# Editing a nanobody against a nucleoside deaminase

The starting design was a 123-residue nanobody with no reliably predicted position on its target, the nucleoside deaminase of Cereibacter sphaeroides. Every structure here was computed, and every effect came from comparing predicted interfaces rather than from measurement.

Target sequence: MTGENEIESHLMRELISKARVASGEAGKAGIAAALIRDGQIVAEGANHVHLAPDPTQHAEIVALGRAAAALGRADLSDCVLMSTLQPCEMCLAAARFAGVRRIVFAARQENVAAKYFVFPRLTLEDFQRAGPGFEAVGGVCEAEVLDLYVDGRE

Starting nanobody: QVQLVETGGGLVQAGGSLRLSCAASGSISSNAIMGWFRQAPGKEREFVATISWSSGNAYYADSVKGRFTISRDNGKNMVYLQMHSLKPEDTAIYYCAALYLTARSPRGFFAYWGQGTQVTVSS

A model of the two together, with the target as the first chain:
């Protein structure tokens, strides 16, 4: 299994459990994200778009902001971004601005409802080729969470 | 830095129970993920259950949910796998593992593995 490791699988299952709890409480699909440093979660995020409201408050954006606050710096290059859903175009760019070089996710763009991605003809590989390299590993425990995202419930 | 020894394997009839134990000698870091993995003849090693050493959060493969329980005892440096309702397809060598992140490995992580204990479930 290329690119996956057992530690990241364990942490992904923990994150999927949190996404499922959030879905049950809200009655719609939850997305959970975390910043991982040295194998430990430093910050977590869930979708907060409807709270402020703020259309940029995706789970990954919330997690990135919280990680920067927790570490006291904007540079997150020693962190892995982990998400139950492939980061959308906005969140991917935000992670790259923060210096994140490894992104790990469960549900992949091609397997989920179209509404989660606003530039559907751009693939993750397009972003990897477009600038400084970064590592992305998708499909980690995907079968364990995919049902949350196939119908586009939010 | 850590050595793992599994015990408790054996021959059991379908529907039966076994408890596997994994004794760790040496230090287990608080950020370790402990786990049980298994390998049947001619198959790749597969995930069975993992548990965070510090928090005790545990996760299971779908094939064993509801039948197997992983636990750990920090004070005794032990990890256990309680198996109930065993099926012939559970027949495998069961390995205990301690998983760590490290900057000293090219992969960014490493594992300590036990030598394994055989579980055989007869019909």
């Amino acid at each position: 299994m290329t690119g996956e490791n057992e530690i990241e699988s364990h942490l992904m299952r923990e994150l999927i459990s949190k996404a499922r709890v959030a879905s049950g409480e809200a009655g719609k699909a939850g997305i959970a994200a975390a910043l991982i440093r040295d194998g430990q979660i430093v910050a977590e995020g869930a979708n907060h778009v409807h709270l402020a409201p703020d259309p940029t408050q995706h789970a990954e954006i919330v997690a990135l902001g919280r990680a920067a606050a927790a570490l006291g710096r904007a540079d997150l290059s020693d962190c892995v971004l982990m998400s139950t859903l492939q980061p959308c175009e906005m969140c991917l760019a935000a992670a790259r601005f923060a210096g994140v070089r490894r992104i790990v996710f469960a549900a992949r763009q091609e397997n989920v409802a179209a509404k989660y991605f606003v530039f559907p003809r751009l693939t993750l590989e397009d972003f990897q080729r477009a600038g400084p390299g970064f590592e992305a590993v998708g499909g980690v425990c995907e079968a364990e969470v995919l049902d949350l995202y196939v119908d586009g419930r939010e | 830095q850590v050595q793992l020894v599994e015990t408790g394997g054996g021959l059991v009839q379908a529907g039966g129970s076994l408890r596997l134990s994994c004794a760790a000698s040496g230090s287990i870091s608080s950020n370790a993920i402990m786990g049980w993995f298994r390998q049947a003849p001619g198959k790749e090693r597969e995930f069975v259950a993992t548990i965070s050493w510090s928090s005790g959060n545990a996760y299971y493969a779908d094939s064993v949910k509801g039948r197997f329980t992983i636990s750990r005892d920090n004070g005794k440096n032990m990890v256990y796998l309680q198996m109930h309702s065993l099926k012939p397809e559970d027949t495998a060598i069961y390995y205990c593992a301690a998983l760590y992140l490290t900057a000293r490995s090219p992969r960014g992580f490493f594992a300590y593995w036990g030598q394994g204990t055989q579980v055989t479930v007869s019909s």

Numbering runs sequentially along each chain, not by an antibody scheme. All edits were in the binder, and each variant was built from and compared with the reference, the best design up to that point.

## p.Asn31Gln, p.Tyr59Ser and p.Leu101Phe

The first variant combined p.Asn31Gln, p.Tyr59Ser and p.Leu101Phe, and was expected to reduce affinity. It altered each binding loop, lengthening an amide in CDR1, removing an aromatic ring from CDR2 and adding one to CDR3. Neither design had a dependable placement, so contacts could not explain the difference.

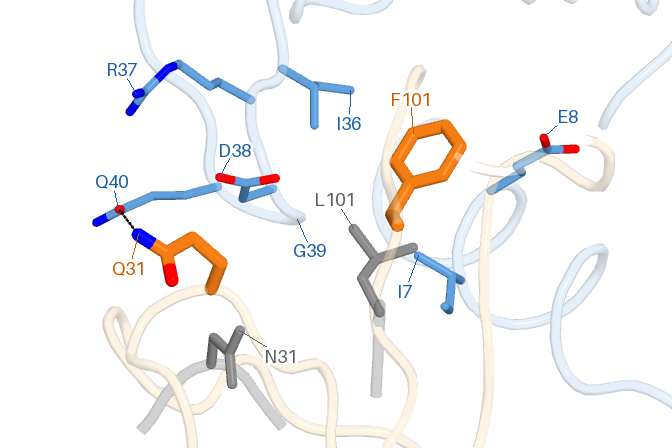
The edits p.Leu101Phe and p.Asn31Gln, with old side chains in gray, new ones in orange, and target residues including Ile7, Glu8 and Asp38 in blue. Dashes in these pictures mark polar contacts in a single prediction; the text counts only contacts that most of the models share.

## p.Asn57Arg, p.Tyr59Ser and p.Leu101Val

For p.Asn57Arg, p.Tyr59Ser and p.Leu101Val, the predicted effect was negative. CDR2 gained a positive charge and lost its tyrosine ring at 59, while the hydrophobic side chain at 101 in CDR3 became shorter. Where the nanobody sat remained uncertain.

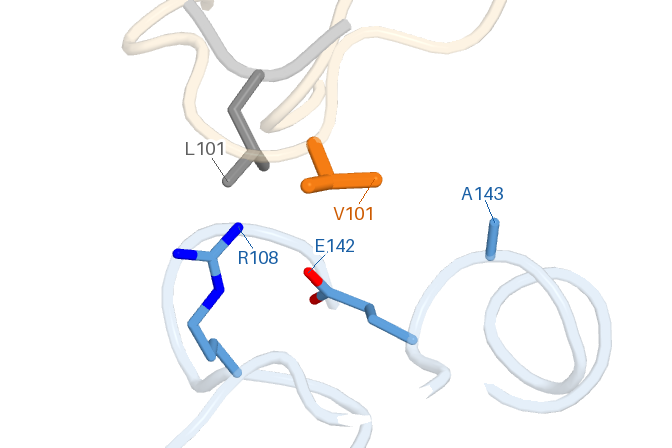
The edit p.Leu101Val with target Arg108, Glu142 and Ala143, the old binder overlaid on the new pose.

## p.Leu99Val, p.Tyr100Gly and p.Arg104Thr

The calculation disfavored p.Leu99Val, p.Tyr100Gly and p.Arg104Thr. Together they stripped bulk and a charge from CDR3. Glycine may also have loosened the loop, but without a settled complex that was only a guess.

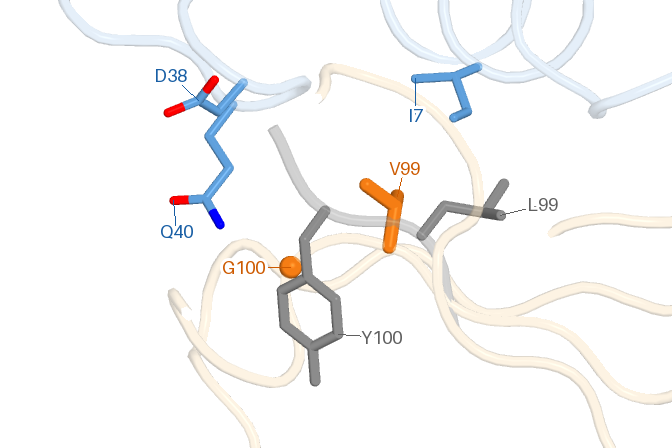
The edits p.Leu99Val and p.Tyr100Gly with target Ile7, Asp38 and Gln40, the old binder overlaid on the new pose.

## p.Tyr59Arg and p.Leu101His

Pairing p.Tyr59Arg with p.Leu101His was predicted to destabilize the complex. An aromatic residue in CDR2 became charged, and an aliphatic one in CDR3 became polar. Neither could be assigned a target partner, before or after.

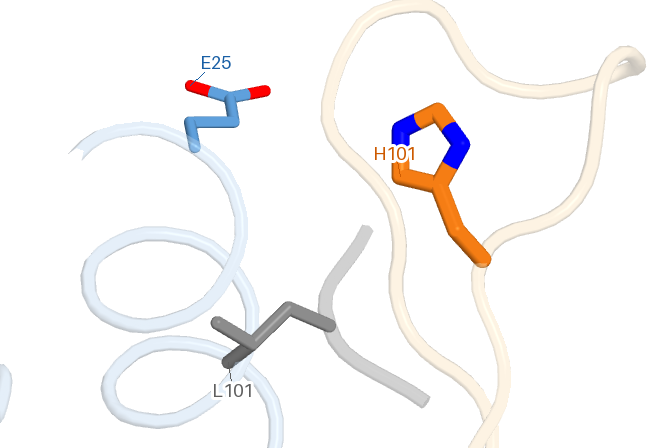
The edit p.Leu101His with target Glu25, the old binder overlaid on the new pose.

## p.Thr50Tyr and p.Tyr59Glu

The CDR2 edits p.Thr50Tyr and p.Tyr59Glu had a negative predicted effect. A bulky ring replaced the small threonine, and a carboxylate replaced the ring at 59. The binder's orientation stayed too doubtful to show why this fared worse.

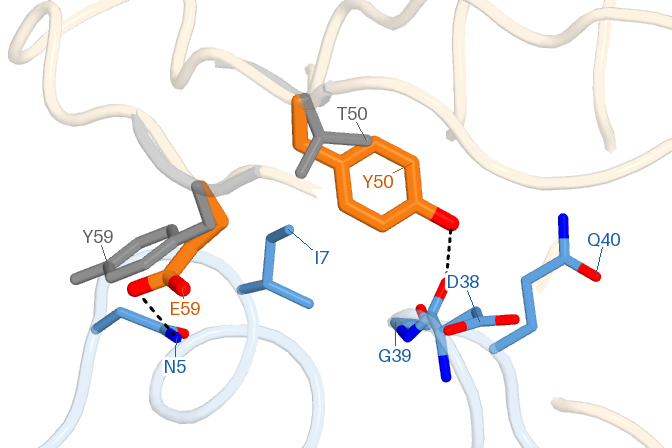
The edits p.Thr50Tyr and p.Tyr59Glu with target Asn5, Ile7 and Asp38, the old binder overlaid on the new pose.

## p.Asn31Asp, p.Tyr100Leu and p.Leu101Gln

Reduced affinity was expected from p.Asn31Asp, p.Tyr100Leu and p.Leu101Gln. CDR1 acquired a negative charge, while CDR3 lost a ring and gained a polar amide. No trustworthy interface emerged.

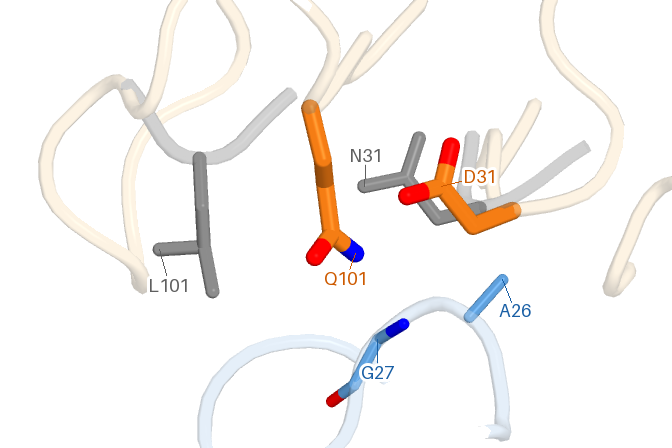
The edits p.Leu101Gln and p.Asn31Asp with target Ala26 and Gly27, the old binder overlaid on the new pose.

## p.Ile33Arg, p.Leu99Ser and p.Leu101Tyr

The variant carrying p.Ile33Arg, p.Leu99Ser and p.Leu101Tyr was disfavored by the calculation. Aliphatic side chains in CDR1 and CDR3 gave way to charged or hydroxyl-bearing ones. Such groups generally cost more to bury, although the unresolved placement left that explanation untested.

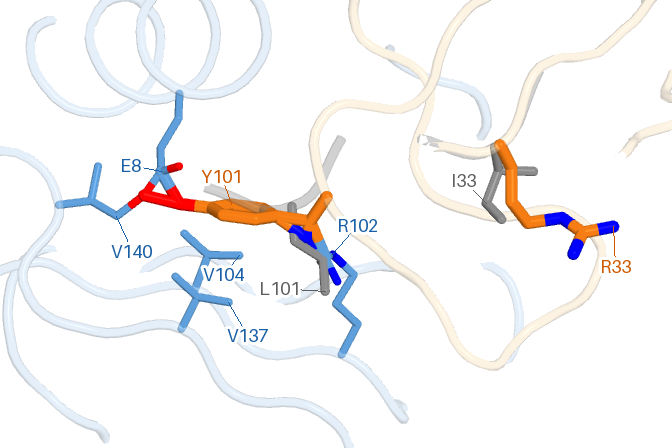
The edits p.Leu101Tyr and p.Ile33Arg with target Glu8, Arg102 and Val104, the old binder overlaid on the new pose.

## p.Ser29Thr, p.Ala32Ile and p.Tyr100Arg

Together, p.Ser29Thr, p.Ala32Ile and p.Tyr100Arg were predicted to destabilize the complex. They added branched side chains to CDR1 and a positive charge to CDR3. Again there were no reliable contacts to interpret.

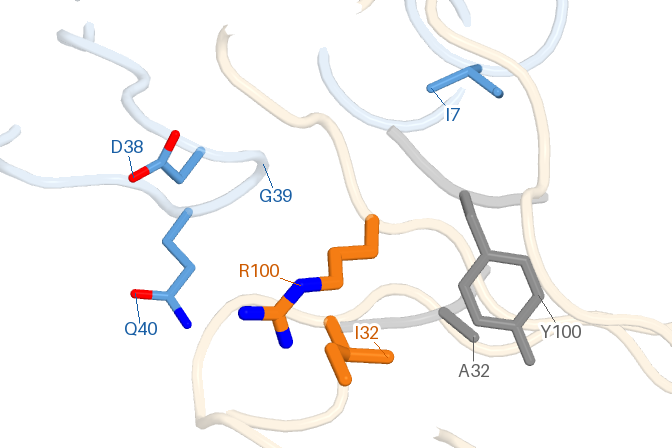
The edits p.Tyr100Arg and p.Ala32Ile with target Ile7, Asp38, Gly39 and Gln40.

## p.Ile33Tyr, p.Thr50Ser and p.Phe109Trp

With p.Ile33Tyr, p.Thr50Ser and p.Phe109Trp, the predicted effect was negative. CDR1 and CDR3 received larger, aromatic side chains, and CDR2 lost a methyl group. The nanobody still found no definite seat, and the starting design remained the reference.

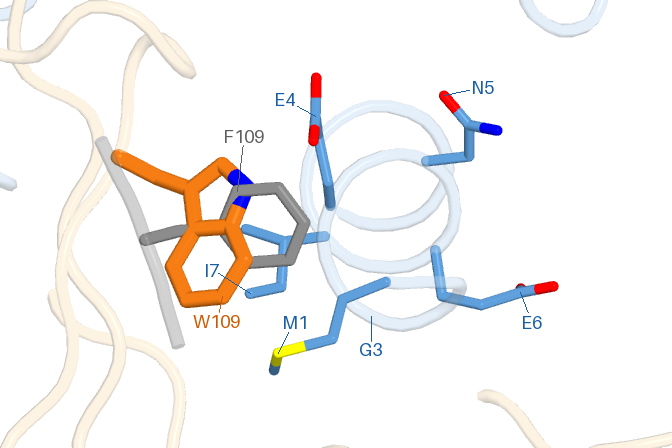
The edit p.Phe109Trp with target Met1 and Gly3 through Ile7.

## p.Ser29Leu, p.Ile33Val and p.Arg107Lys

The combination of p.Ser29Leu, p.Ile33Val and p.Arg107Lys was expected to enhance affinity greatly. The nanobody now took up a defined position against the target's N-terminal helix. Val33 in CDR1 rested against target Ile7, His10 and Leu11, which lie on one face of that helix. Leu29 in CDR1 only grazed target Asp38, and Lys107 in CDR3 made marginal contact with target Asn5 and Arg102.

Valine keeps the hydrophobic, branched character of isoleucine with one carbon fewer, so it plausibly fitted this largely nonpolar patch more closely. That would agree with the poorer results of variants carrying the larger arginine or tyrosine there, but no variant isolated the edit. All three edits were carried forward in the new reference.

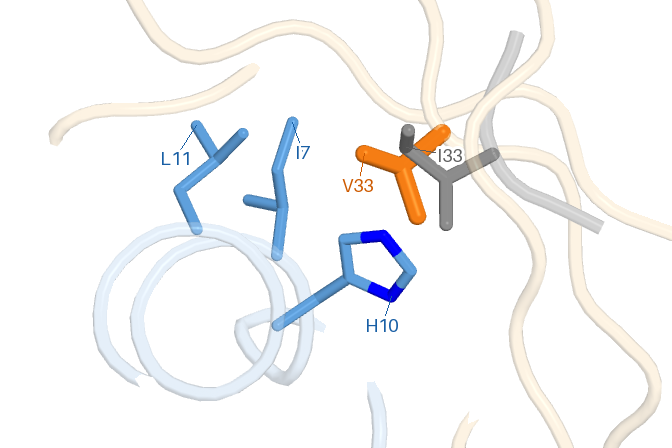
The edit p.Ile33Val with target Ile7, His10 and Leu11.

## p.Leu29Phe, p.Asn57Ala and p.Tyr59Met

The calculation strongly disfavored p.Leu29Phe, p.Asn57Ala and p.Tyr59Met. In the reference's CDR2, Asn57 lay against target Glu14 and hydrogen-bonded to it, while Tyr59 covered target His10, Arg13 and Glu14. Ala57, lacking an amide, lost that bond and merely brushed His10. Met59 kept His10 and Arg13 but exchanged Glu14 for target Glu6 and Ser9. In CDR1, Phe29 leaned on target Gln40, whereas leucine had skimmed Asp38.

Elsewhere, binder Ser54 gained a hydrogen bond to Glu14, and binder Thr50 met Glu6. However, the binder's Ser52 backbone lost its bond to His10, and its Val33 and Leu101 parted from target Leu11 and Glu8, respectively. The new contacts apparently did not compensate for the disturbed fit along the helix, and the edits were dropped.

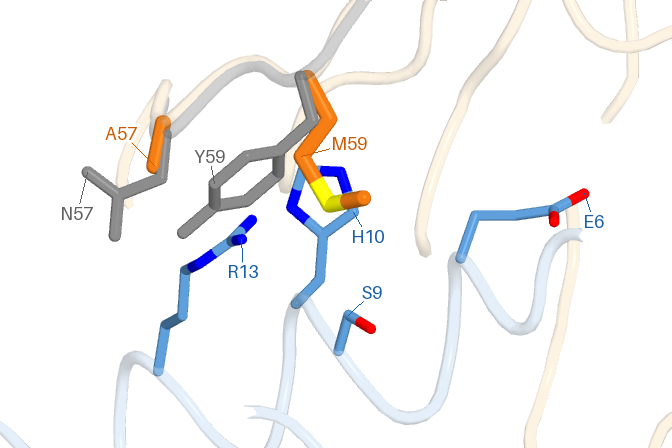
The edits p.Tyr59Met and p.Asn57Ala with target Glu6, Ser9, His10 and Arg13, the old binder overlaid on the new pose.

## p.Asn57Thr and p.Tyr59Trp

A large reduction in affinity was expected from p.Asn57Thr with p.Tyr59Trp. Thr57 still touched target Glu14, but without asparagine's hydrogen bond. Trp59 retained target His10 and Arg13 and lost Glu14. Binder Ser55 also gave up its hydrogen bond to Glu14, and binder Tyr100 separated from target Gly39.

The losses clustered around Glu14, suggesting that a shorter polar group and a larger ring suited this part of the helix poorly. The share of each edit was unknown, and the reference stood.

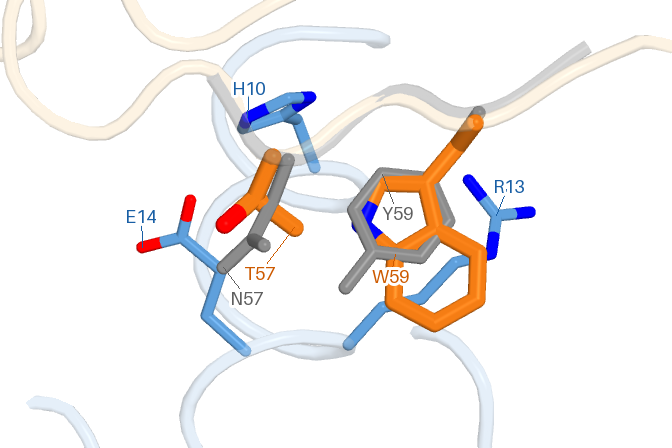
The edits p.Tyr59Trp and p.Asn57Thr with target His10, Arg13 and Glu14.

## p.Thr102Leu and p.Gly108Tyr

The CDR3 edits p.Thr102Leu and p.Gly108Tyr were predicted to stabilize the complex. Gly108 had scarcely reached target Arg102. Tyr108 hydrogen-bonded to target Glu8 and nestled against it and the target's strand residues Val80 and Arg102. Binder Thr102 had made faint contact with target Asp38, Val80 and Arg102, of which Leu102 kept only a light touch on Asp38.

Binder Asn31 left target Gly39, moving its hydrogen bond from that residue's backbone to the backbone of Asp38. Framework residues Arg45 and Phe47 picked up target Thr2 and Arg13, respectively, while binder Val33 lost target Leu11.

Tyrosine offers both a broad ring and a hydroxyl, and bridging helix and strands may explain the gain, though the edits were not tested separately. Both entered the reference.

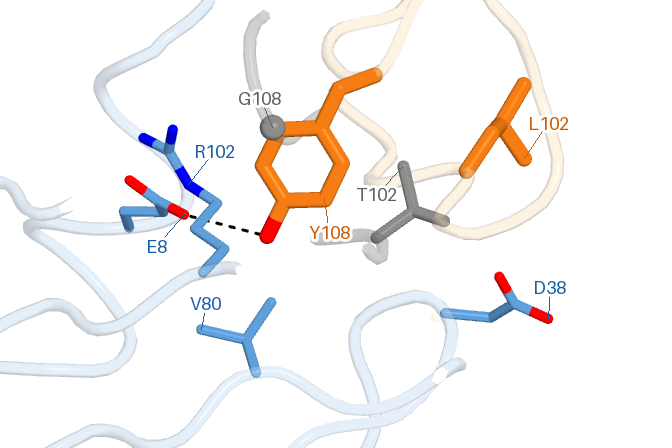
The edits p.Gly108Tyr and p.Thr102Leu with target Glu8, Asp38, Val80 and Arg102.

## p.Ile51Leu, p.Tyr108Gly and p.Phe109Tyr

For p.Ile51Leu, p.Tyr108Gly and p.Phe109Tyr, the predicted effect was strongly negative. Position 51 in CDR2 hardly met target His10 with either side chain. Restoring Gly108 removed the hydrogen bond to target Glu8 and the ring's packing, leaving a glancing contact with target Arg102. Phe109 had spanned target Glu4, Asn5, Ile7 and Glu8, but Tyr109 held only Glu4 and Ile7.

Further along CDR3, the Ala103 backbone lost its bond to target Asp38, and Arg104 left target Asp78. Binder Arg45 shifted from target Thr2 to Met1. Binder Asn57 gained a bond to target Glu14, and binder Leu101 reached target Ile36, but the reduced CDR3 contact seemed to matter more. None of these edits was kept.

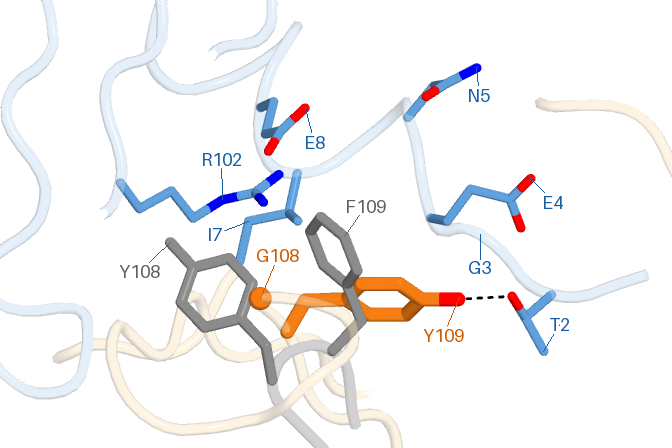
The edits p.Phe109Tyr and p.Tyr108Gly with target Glu4, Asn5, Ile7, Glu8 and Arg102.

## p.Leu102Thr, p.Phe109Tyr and p.Phe110Ile

Combining p.Leu102Thr, p.Phe109Tyr and p.Phe110Ile was predicted to destabilize the complex severely. Binder positions 102 and 110 lost their slight contacts with target Asp38 and Glu4, respectively. Tyr109 hydrogen-bonded to the backbone of Glu4 and stayed against target Glu4, Asn5 and Ile7, but no longer met Glu8. Binder Tyr108 gained target Glu135, while framework Phe37 and Arg45 lost target Gly3 and Thr2, and binder Tyr59 lost its bond to the backbone of target Glu14.

An added hydrogen bond thus did not guarantee a better prediction. In both variants with Tyr109, that residue lost Glu8, hinting that the hydroxyl displaced the ring, although other edits accompanied it each time. The reference was unchanged.

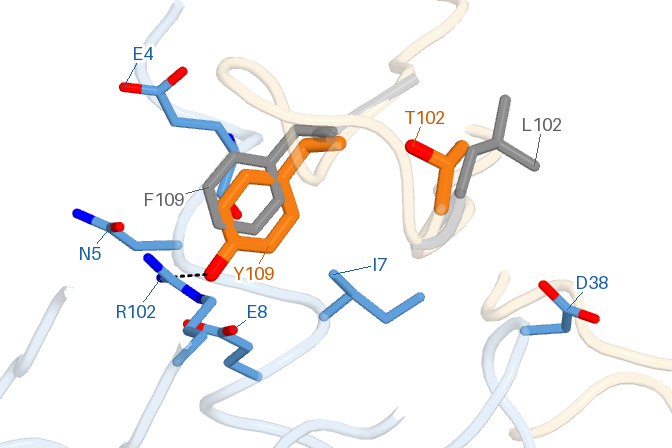
The edits p.Phe109Tyr and p.Leu102Thr with target Glu4, Asn5, Ile7, Glu8, Asp38 and Arg102.

## The resulting design and the target's preferences

The best design carried p.Ser29Leu, p.Ile33Val, p.Thr102Leu, p.Arg107Lys and p.Gly108Tyr. The calculation strongly favored it over the start, and its interface was predicted with confidence.

Final nanobody: QVQLVETGGGLVQAGGSLRLSCAASGSILSNAVMGWFRQAPGKEREFVATISWSSGNAYYADSVKGRFTISRDNGKNMVYLQMHSLKPEDTAIYYCAALYLLARSPKYFFAYWGQGTQVTVSS

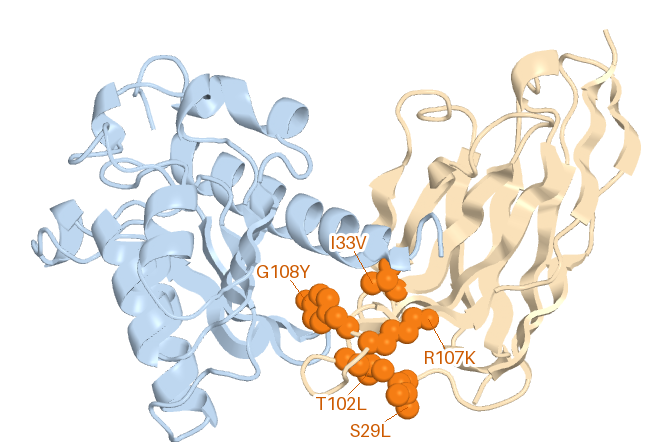
The whole final complex, with the target in pale blue, the binder in pale orange and side chains that differ from the start as orange spheres.

The predictions favored a binder that covered the target's N-terminal helix with aliphatic and aromatic side chains. A compact Val33 joined Leu99, Leu101 and Phe109 around target Ile7, while Tyr108 linked target Glu8 to the neighbouring strands. In CDR2, the small polar Thr50 hydrogen-bonded to target His10, and Tyr59 lay across target His10, Arg13 and Glu14. Binder Asn31 and the Ala103 backbone bonded to the target's loop at Asp38, and framework Phe37, Arg45, Phe47 and Trp113 extended the contact surface.

What to avoid was less certain, because edits always came in groups. The predictions went against variants that replaced Asn57 and Tyr59 together, removed the ring at 108, or added a hydroxyl at 109. They favored a small hydrophobic residue at 33, an amide at 57, tyrosines at 59 and 108, and phenylalanine at 109.